# Side-chain replacements in a minibinder against a Zooshikella ParB/Sulfiredoxin domain-containing protein

Target sequence, which may be one domain of the protein: MSNDYGYDIKLINVNKIIATEHHCKEHAYKLSQIIKVESVWTDPLIIEKNKFFVMDGHHRLAAAQLLGFSYIPCILLEYSDTRLSVSSWRSEFEITESLINQYVQKQALLPYKTTRHTLNPKPKKIKITINELTQNESTCSYAF

Starting binder, 69 residues: MRKMTEEEFPERFQEIFREHDEKIEVIYEEFMEPDDPEERARKREEWREETEKEDERFDELFDEYRKYN

The predicted pose of the binder on its target:
Amino acid sequence: MSNDYGYDIKLINVNKIIATEHHCKEHAYKLSQIIKVESVWTDPLIIEKNKFFVMDGHHRLAAAQLLGFSYIPCILLEYSDTRLSVSSWRSEFEITESLINQYVQKQALLPYKTTRHTLNPKPKKIKITINELTQNESTCSYAF
Amino acid sequence: MRKMTEEEFPERFQEIFREHDEKIEVIYEEFMEPDDPEERARKREEWREETEKEDERFDELFDEYRKYN
């Protein structure tokens, strides 16, 4: 697809996605209302390909949870992907996949505004209706 | 350029967060008001642009702090 730049985009079961960082609840609420009014999902999350921990999109994950969605469109990446840049906004953290794995194994969250994951090229917006994201499990047997 | 102190960094961080949160609140209110899908789409894009501006300001803040610390 001309707008994917080779990014692997899939609908992923909300319950399998693992948050790695705290978020602002007020911002997530506002975003949920925007998504509800627009009735389309436009910005896929970026998640780690194998364990599904969030690289980018913690507010979008929270918004989908508030709206009761079953699925979220996600870009699946490995940390070795050359299109991905990873850094920290906080001097006390050196963000690596190993550090993120340690937090996930402890069931702990990094502080809000800690990790910075950016993609080059920037992914294009998508248009997935929210009806598609609320469908039951039998229609998405190939989604994770 | 003056070295940023450990006390100044958290204050500058909170300043950036508050300024952009206030702008986001206005954009949100304007998004929720119109009856026109094109106006809503424009406000949604303003929301994205504002969050990108905030991220860029945080990048500058952290670069400035790390340069001398």

The site on the target includes a helix bearing E26, H27, K30, I34, V37 and E38, with loop residues T42 and D43 following it. Further loops supply W89, R90, S91, Y112, K113, K122 and K125, and a strand supplies R116. The binder meets this surface with two helices, and each step alters the running best. Every structure described here, and every gain, loss or lack of change, is computed rather than measured.

## Step 1. F17M

F17M, in binder helix 1, is predicted to be advantageous. Methionine packs against target Y112, as phenylalanine did. Elsewhere, binder D55 loses its salt bridge to target R116, and binder R66 its hydrogen bond to the backbone of target S88. A flexible side chain may settle more easily against the tyrosine, but the contacts do not explain the gain. The replacement is carried forward.

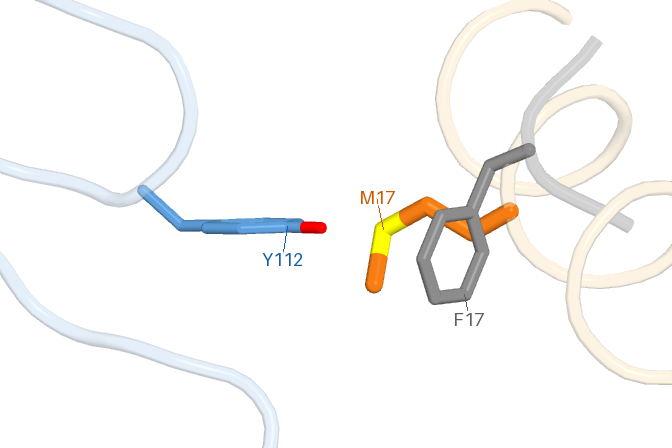
F17M beside target Y112, with the old side chain in gray, the new one in orange and target residues in blue. In every panel, a dashed line is a polar contact in that particular model; a bond that most other predictions lack is treated as absent in the text.

## Step 2. R44K+D59A

With R44K+D59A, both in helix 2, predicted affinity is lower. Lysine keeps the salt bridge to target E38 but exchanges the one to D43 for a hydrogen bond to T42. Alanine touches target W89 but cannot reproduce the aspartate's hydrogen bond to it or the salt bridge to R116. Either loss could be responsible, and neither replacement is kept.

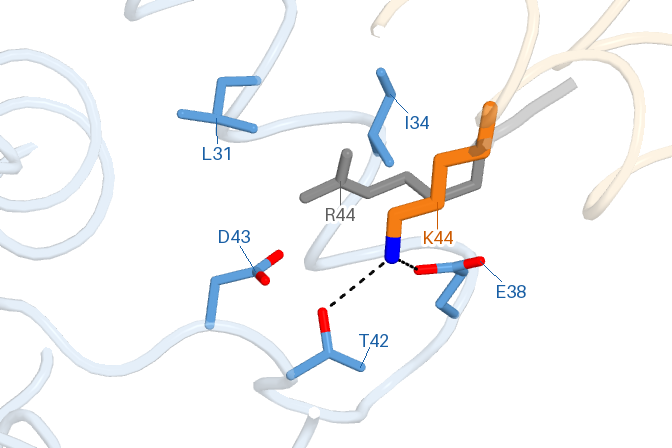
R44K with target L31, I34, E38, T42 and D43.

## Step 3. D21L

D21L, in helix 1, comes out ahead in the prediction. The aspartate had no steady contact, whereas leucine packs on target C24 and E26. The benefit plausibly comes from adding nonpolar contact while removing a negative charge near the target's glutamate. Binder F13 also gains packing on target Y112, and binder E25 on target K30, although E25 now lies close to the like-charged E26. The running best becomes F17M+D21L.

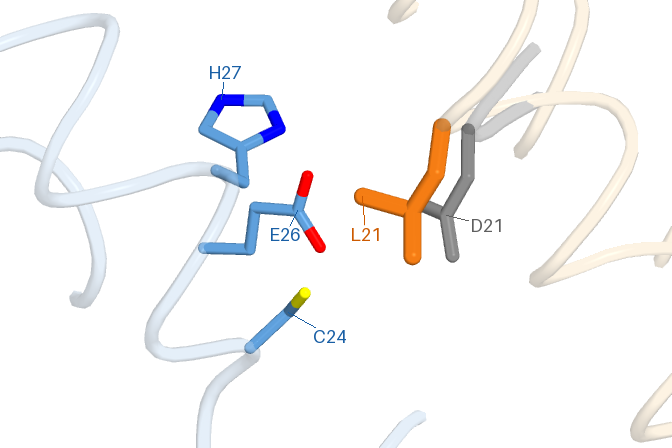
D21L with target C24, E26 and H27.

## Step 4. E54N+F58L

E54N+F58L, in helix 2, is predicted to be severely damaging. Binder E54 formed a hydrogen bond to target Y112 and a salt bridge to K113; the shorter, neutral asparagine makes no lasting contact. Leucine at 58 stays against target K113 but loses the phenylalanine's packing on W89. The lost polar pairing is a plausible cause, though this step cannot separate the two replacements. Both are discarded.

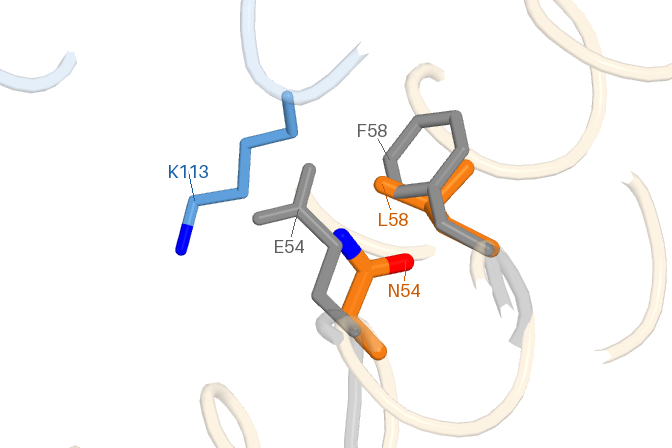
F58L and E54N near target K113, with the old binder superimposed on the new pose.

## Step 5. F13H

The helix 1 replacement F13H is predicted to be tolerated, with no clear change. Histidine retains the packing on target Y112 and K113, reaches R90, and uses its polar ring to hydrogen-bond to the K113 backbone. Binder R66, however, loses a hydrogen bond to the backbone of target W89, so gains and losses may cancel. The running best keeps F13.

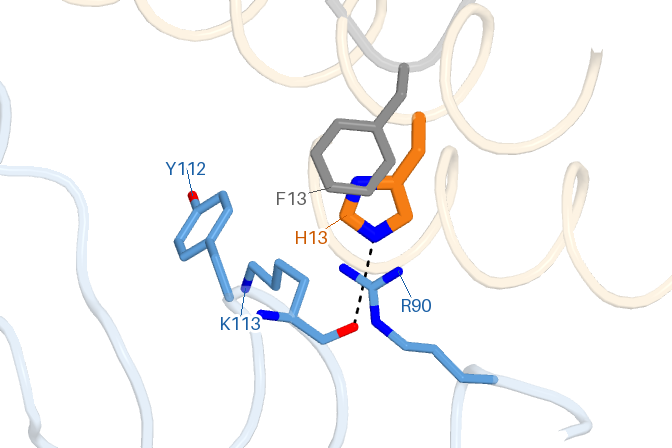
F13H with target R90, Y112 and K113.

## Step 6. M17Y

Predicted affinity is essentially unchanged by M17Y in helix 1. Tyrosine preserves the packing on target Y112 and extends to C24, without evident benefit. Since this ring does about as well as methionine, step 1 probably does not reflect a general dislike of aromatic residues here. M17 stays.

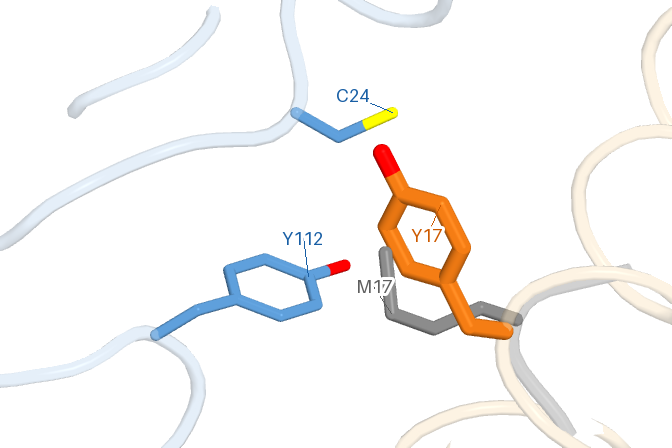
M17Y with target C24 and Y112.

## Step 7. F62I

F62I, in helix 2, comes out behind in the prediction. Phenylalanine packed on target W89 and R90, while the smaller isoleucine reaches only W89. Binder F13 leaves target Y112 for W89 and R90, and binder H20 and L21 lose contacts with target H27 and E26, respectively. In this background, the smaller side chain may be letting helix 1 shift unfavorably. The variant is set aside.

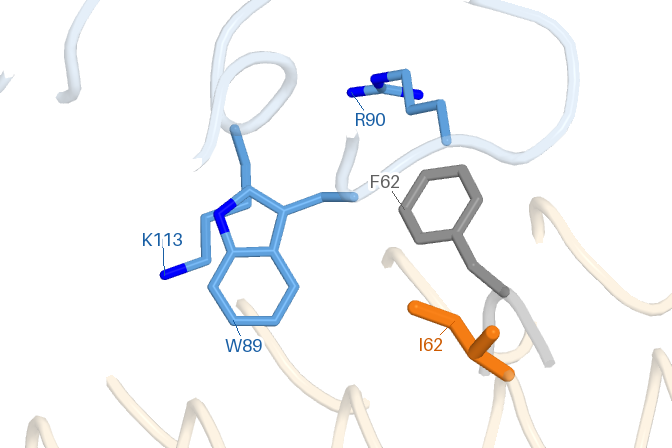
F62I with target W89, R90 and K113.

## Step 8. F58L

On its own, F58L in helix 2 is predicted to be tolerated, about level with the running best. Leucine packs on both target W89 and K113, so an aliphatic side chain seems sufficient here. This points to E54N, alone or in combination, as the source of the damage in step 4. The helix 1 contacts lost in step 7 also disappear here, so they cannot fully explain that result. F58 is retained.

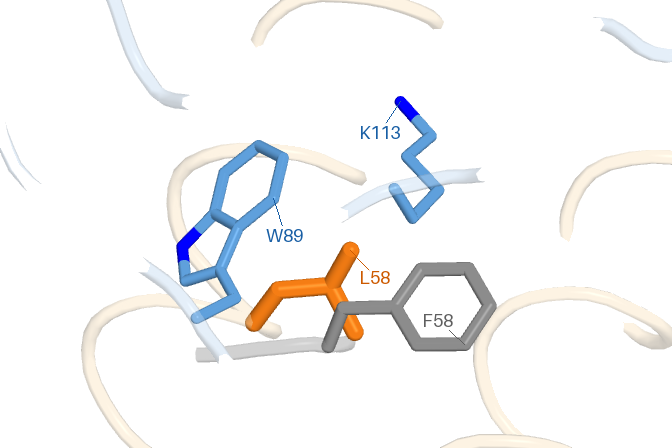
F58L with target W89 and K113.

## Step 9. Y28D+R44M

Y28D+R44M, one replacement in each helix, falls far behind in the prediction, and no reliable pose emerges. Binder Y28 lay across target K30, Q33 and I34, a surface that a small, charged aspartate is poorly suited to cover. Methionine cannot form the salt bridges that binder R44 made with target E38 and D43. The share due to each is unknown, and both are dropped.

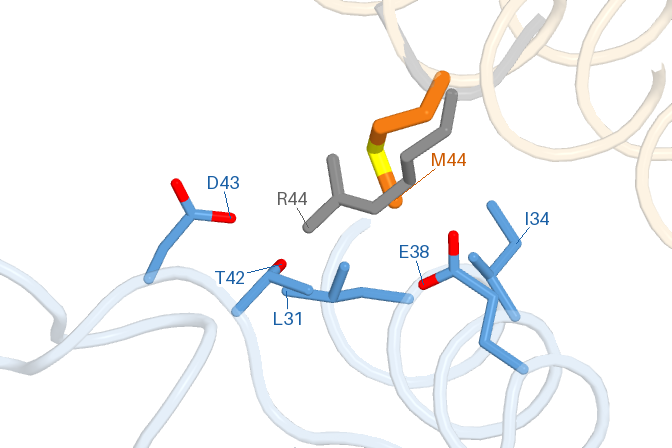
R44M with target L31, I34, E38, T42 and D43, the variant overlaid on the earlier design's pose.

## Step 10. D55P

Predicted affinity is much lower with D55P in helix 2, and the binder cannot be placed with confidence. The aspartate packed on target W89 and formed a salt bridge with K113. Proline removes that charge and, lacking a backbone amide hydrogen, probably also distorts the helix. The running best keeps D55.

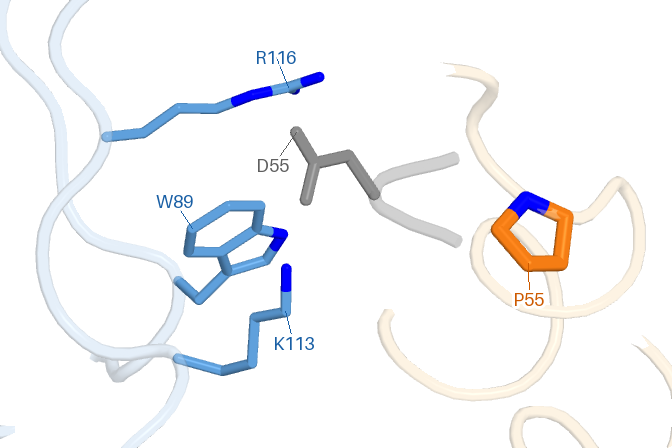
D55P with target W89, K113 and R116, the variant overlaid on the earlier design's pose.

## Step 11. E54Q

E54Q, in helix 2, is predicted to be damaging. Glutamine has the length of glutamate but only grazes target Y112 and K113, losing both the hydrogen bond and the salt bridge. Binder D55 regains its salt bridge to target R116, which does not make up the difference. The negative charge at 54 therefore appears to matter, and E54 stays.

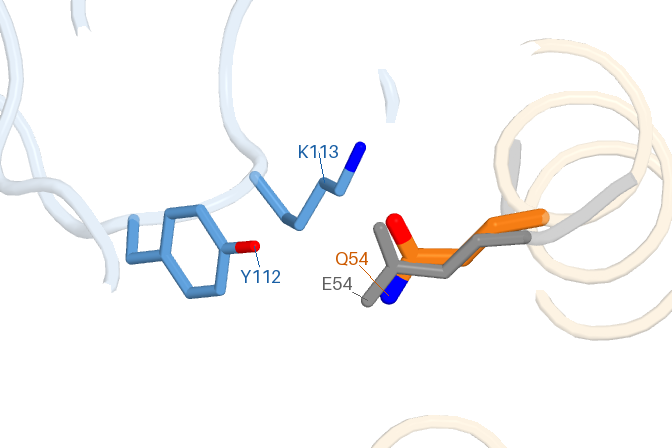
E54Q with target Y112 and K113.

## Step 12. H20Q

H20Q, in helix 1, comes out far behind in the prediction and yields no dependable complex. The histidine formed a hydrogen bond to target H27. Glutamine can also hydrogen-bond, and step 8 lost this bond at no clear cost, so the shape or packing of the ring may be what matters. The bond alone does not explain so large an effect. H20 is retained.

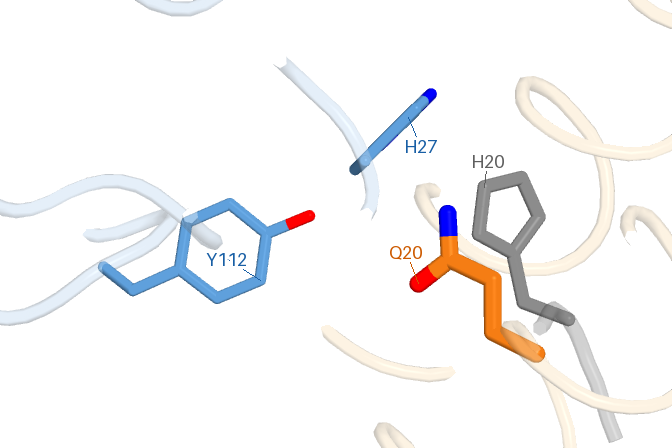
H20Q with target H27 and Y112, the nearby residues drawn.

## Step 13. D59N

With D59N in helix 2, predicted affinity is lower. The aspartate's salt bridge to target R116 becomes a neutral hydrogen bond, and its hydrogen bond to W89 gives way to simple packing. Because the two side chains are nearly the same size, the carboxylate is probably the important feature, consistent with the result for the pair containing D59A. The replacement is not adopted.

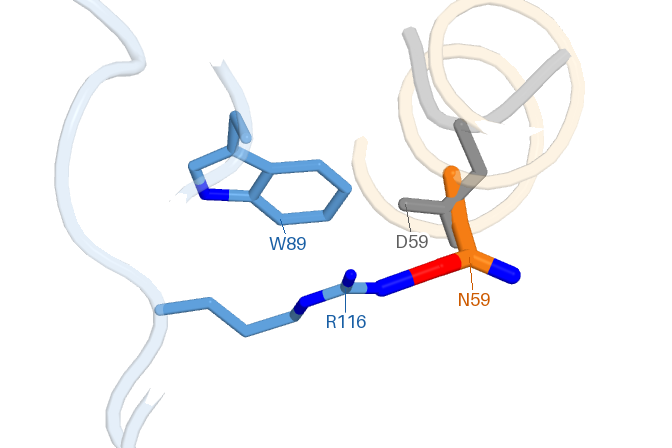
D59N with target W89 and R116.

## Step 14. L21A+F31L

L21A+F31L, both in helix 1, is predicted to be damaging. Alanine gives up the leucine's packing on target C24 and E26. Binder F31 covered target I34, V37 and E38, whereas leucine in its place reaches only I34. Both replacements shrink the nonpolar contact surface, a likely cause that cannot be assigned to either alone. Neither is kept.

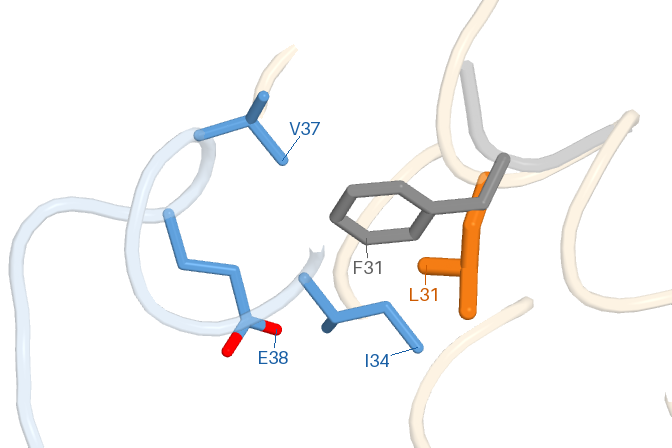
F31L with target I34, V37 and E38.

## Step 15. E25R+R44K

The prediction puts E25R+R44K far behind, with no trustworthy binding arrangement. Binder E25, in helix 1, formed a salt bridge with target K30 while lying near E26. Arginine could suit E26 but would be expected to repel K30. In helix 2, lysine lacks the broad guanidinium group with which R44 paired with target E38 and D43. R44K is never tested alone, so its part remains uncertain. Both replacements are rejected.

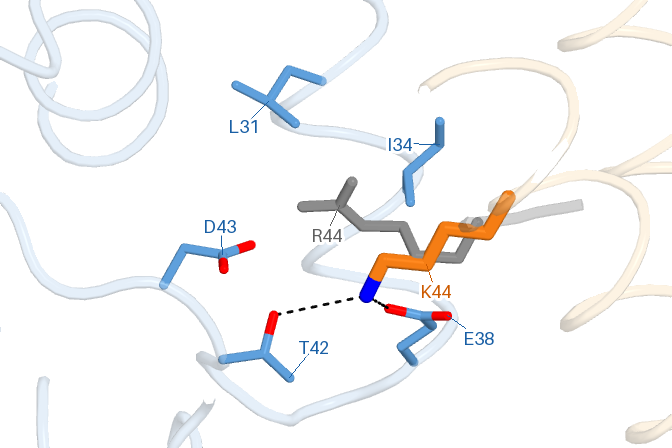
R44K with target L31, I34, E38, T42 and D43.

## Step 16. E54D

E54D, in helix 2, is predicted to be strongly damaging, and the model finds no convincing pose. Aspartate keeps the charge but is one methylene shorter, which may leave it unable to reach target Y112 and K113. Taken with the glutamine and asparagine variants, this suggests that position 54 needs both charge and length. The glutamate remains.

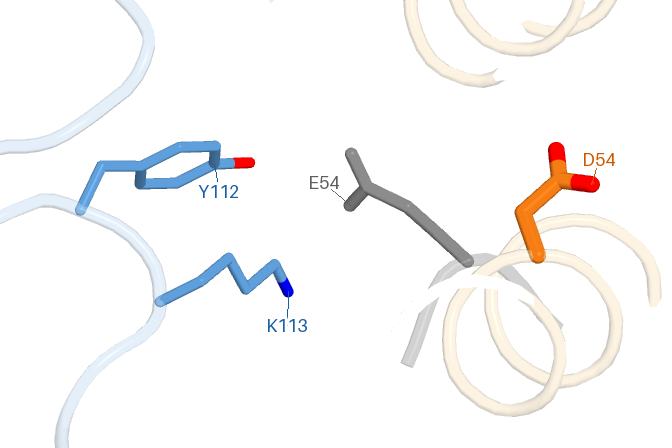
E54D with target Y112 and K113, the variant overlaid on the earlier design's pose.

## Step 17. L21W+E45Y

Predicted affinity is far lower for L21W+E45Y. In helix 1, tryptophan packs on target C24, E26 and H27, but binder H20 and I24 both lose contact with H27, suggesting that the bulky ring crowds its neighbors. In helix 2, tyrosine forfeits the salt bridge from binder E45 to target K125 and finds no steady partner. Either could contribute, and the running best is unchanged.

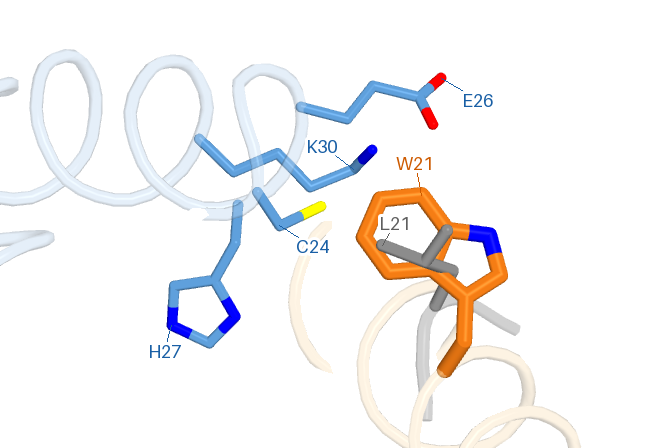
L21W with target C24, E26, H27 and K30.

## Step 18. F13H+R66K

F13H+R66K is predicted to be tolerated, neither ahead nor behind. In helix 1, histidine packs on target R90 and K113, this time without the Y112 contact or the backbone hydrogen bond. In helix 2, lysine loses the arginine's packing on target S91 and its hydrogen bond to the W89 backbone, while binder Y65 picks up S91. F13H alone is also neutral, so R66 seems to contribute little. The pair is not carried forward.

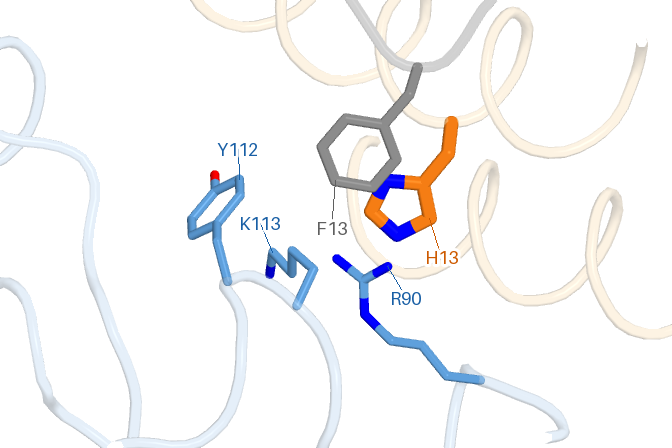
F13H with target R90, Y112 and K113.

## Step 19. F13H+F62I

F13H+F62I, spanning both helices, comes out ahead in the prediction. Histidine gives up target Y112 but packs on R90 and K113 and hydrogen-bonds to the K113 backbone. Isoleucine now contacts target W89, R90 and S91, and binder F9 and Y65 add packing on R90 and S91, respectively.

In the same background, F13H alone is neutral and F62I alone is damaging in the prediction, so the gain belongs to the combination. Two smaller side chains may together let the binder settle around this target loop. Both are carried forward.

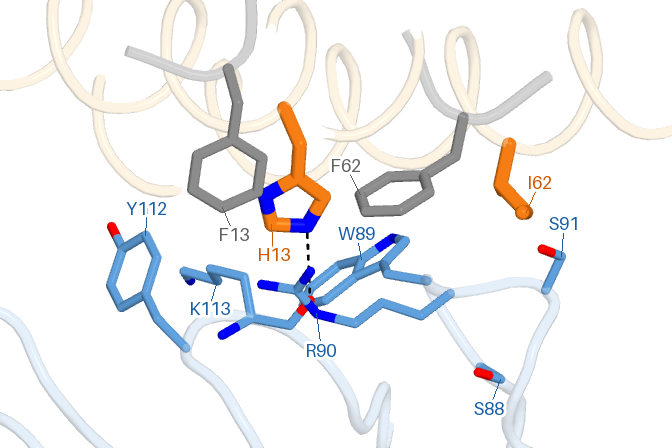
F13H and F62I with target S88, W89, R90, S91, Y112 and K113.

## The final design and what the target favors

The best design overall carries F13H+F17M+D21L+F62I. Its predicted affinity is far higher than that of the starting binder, and its interface is modelled with confidence.

Final binder sequence: MRKMTEEEFPERHQEIMREHLEKIEVIYEEFMEPDDPEERARKREEWREETEKEDERFDELIDEYRKYN

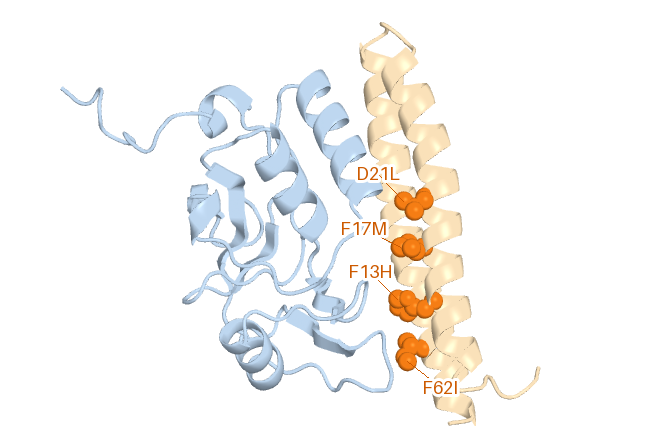
The whole final complex, with the target in pale blue, the binder in pale orange and side chains that differ from the start as orange spheres.

The predictions favor well-placed acidic side chains opposite the target's basic residues: binder E54 for target Y112 and K113, and binder D59 for target W89 and R116. They also favor histidine at binder position 20, beside target H27, and leucine at 21, against target C24. Methionine or tyrosine at 17 suits target Y112, and phenylalanine or leucine at 58 suits target W89 and K113. Around target R90, histidine at 13 and isoleucine at 62 are favored as a pair.

Along the target helix, the models place binder Y28, F31, M32 and W47 over the surface around I34. Binder E25 pairs with target K30, binder R44 with target E38 and D43, and binder E45 with target K125. The evidence for keeping these is less direct, since they are either untested or changed only in pairs.

The predictions argue against neutralizing binder position 54 or 59, shortening 54, putting glutamine at 20, introducing proline at 55 in helix 2, or using isoleucine at 62 while 13 remains phenylalanine.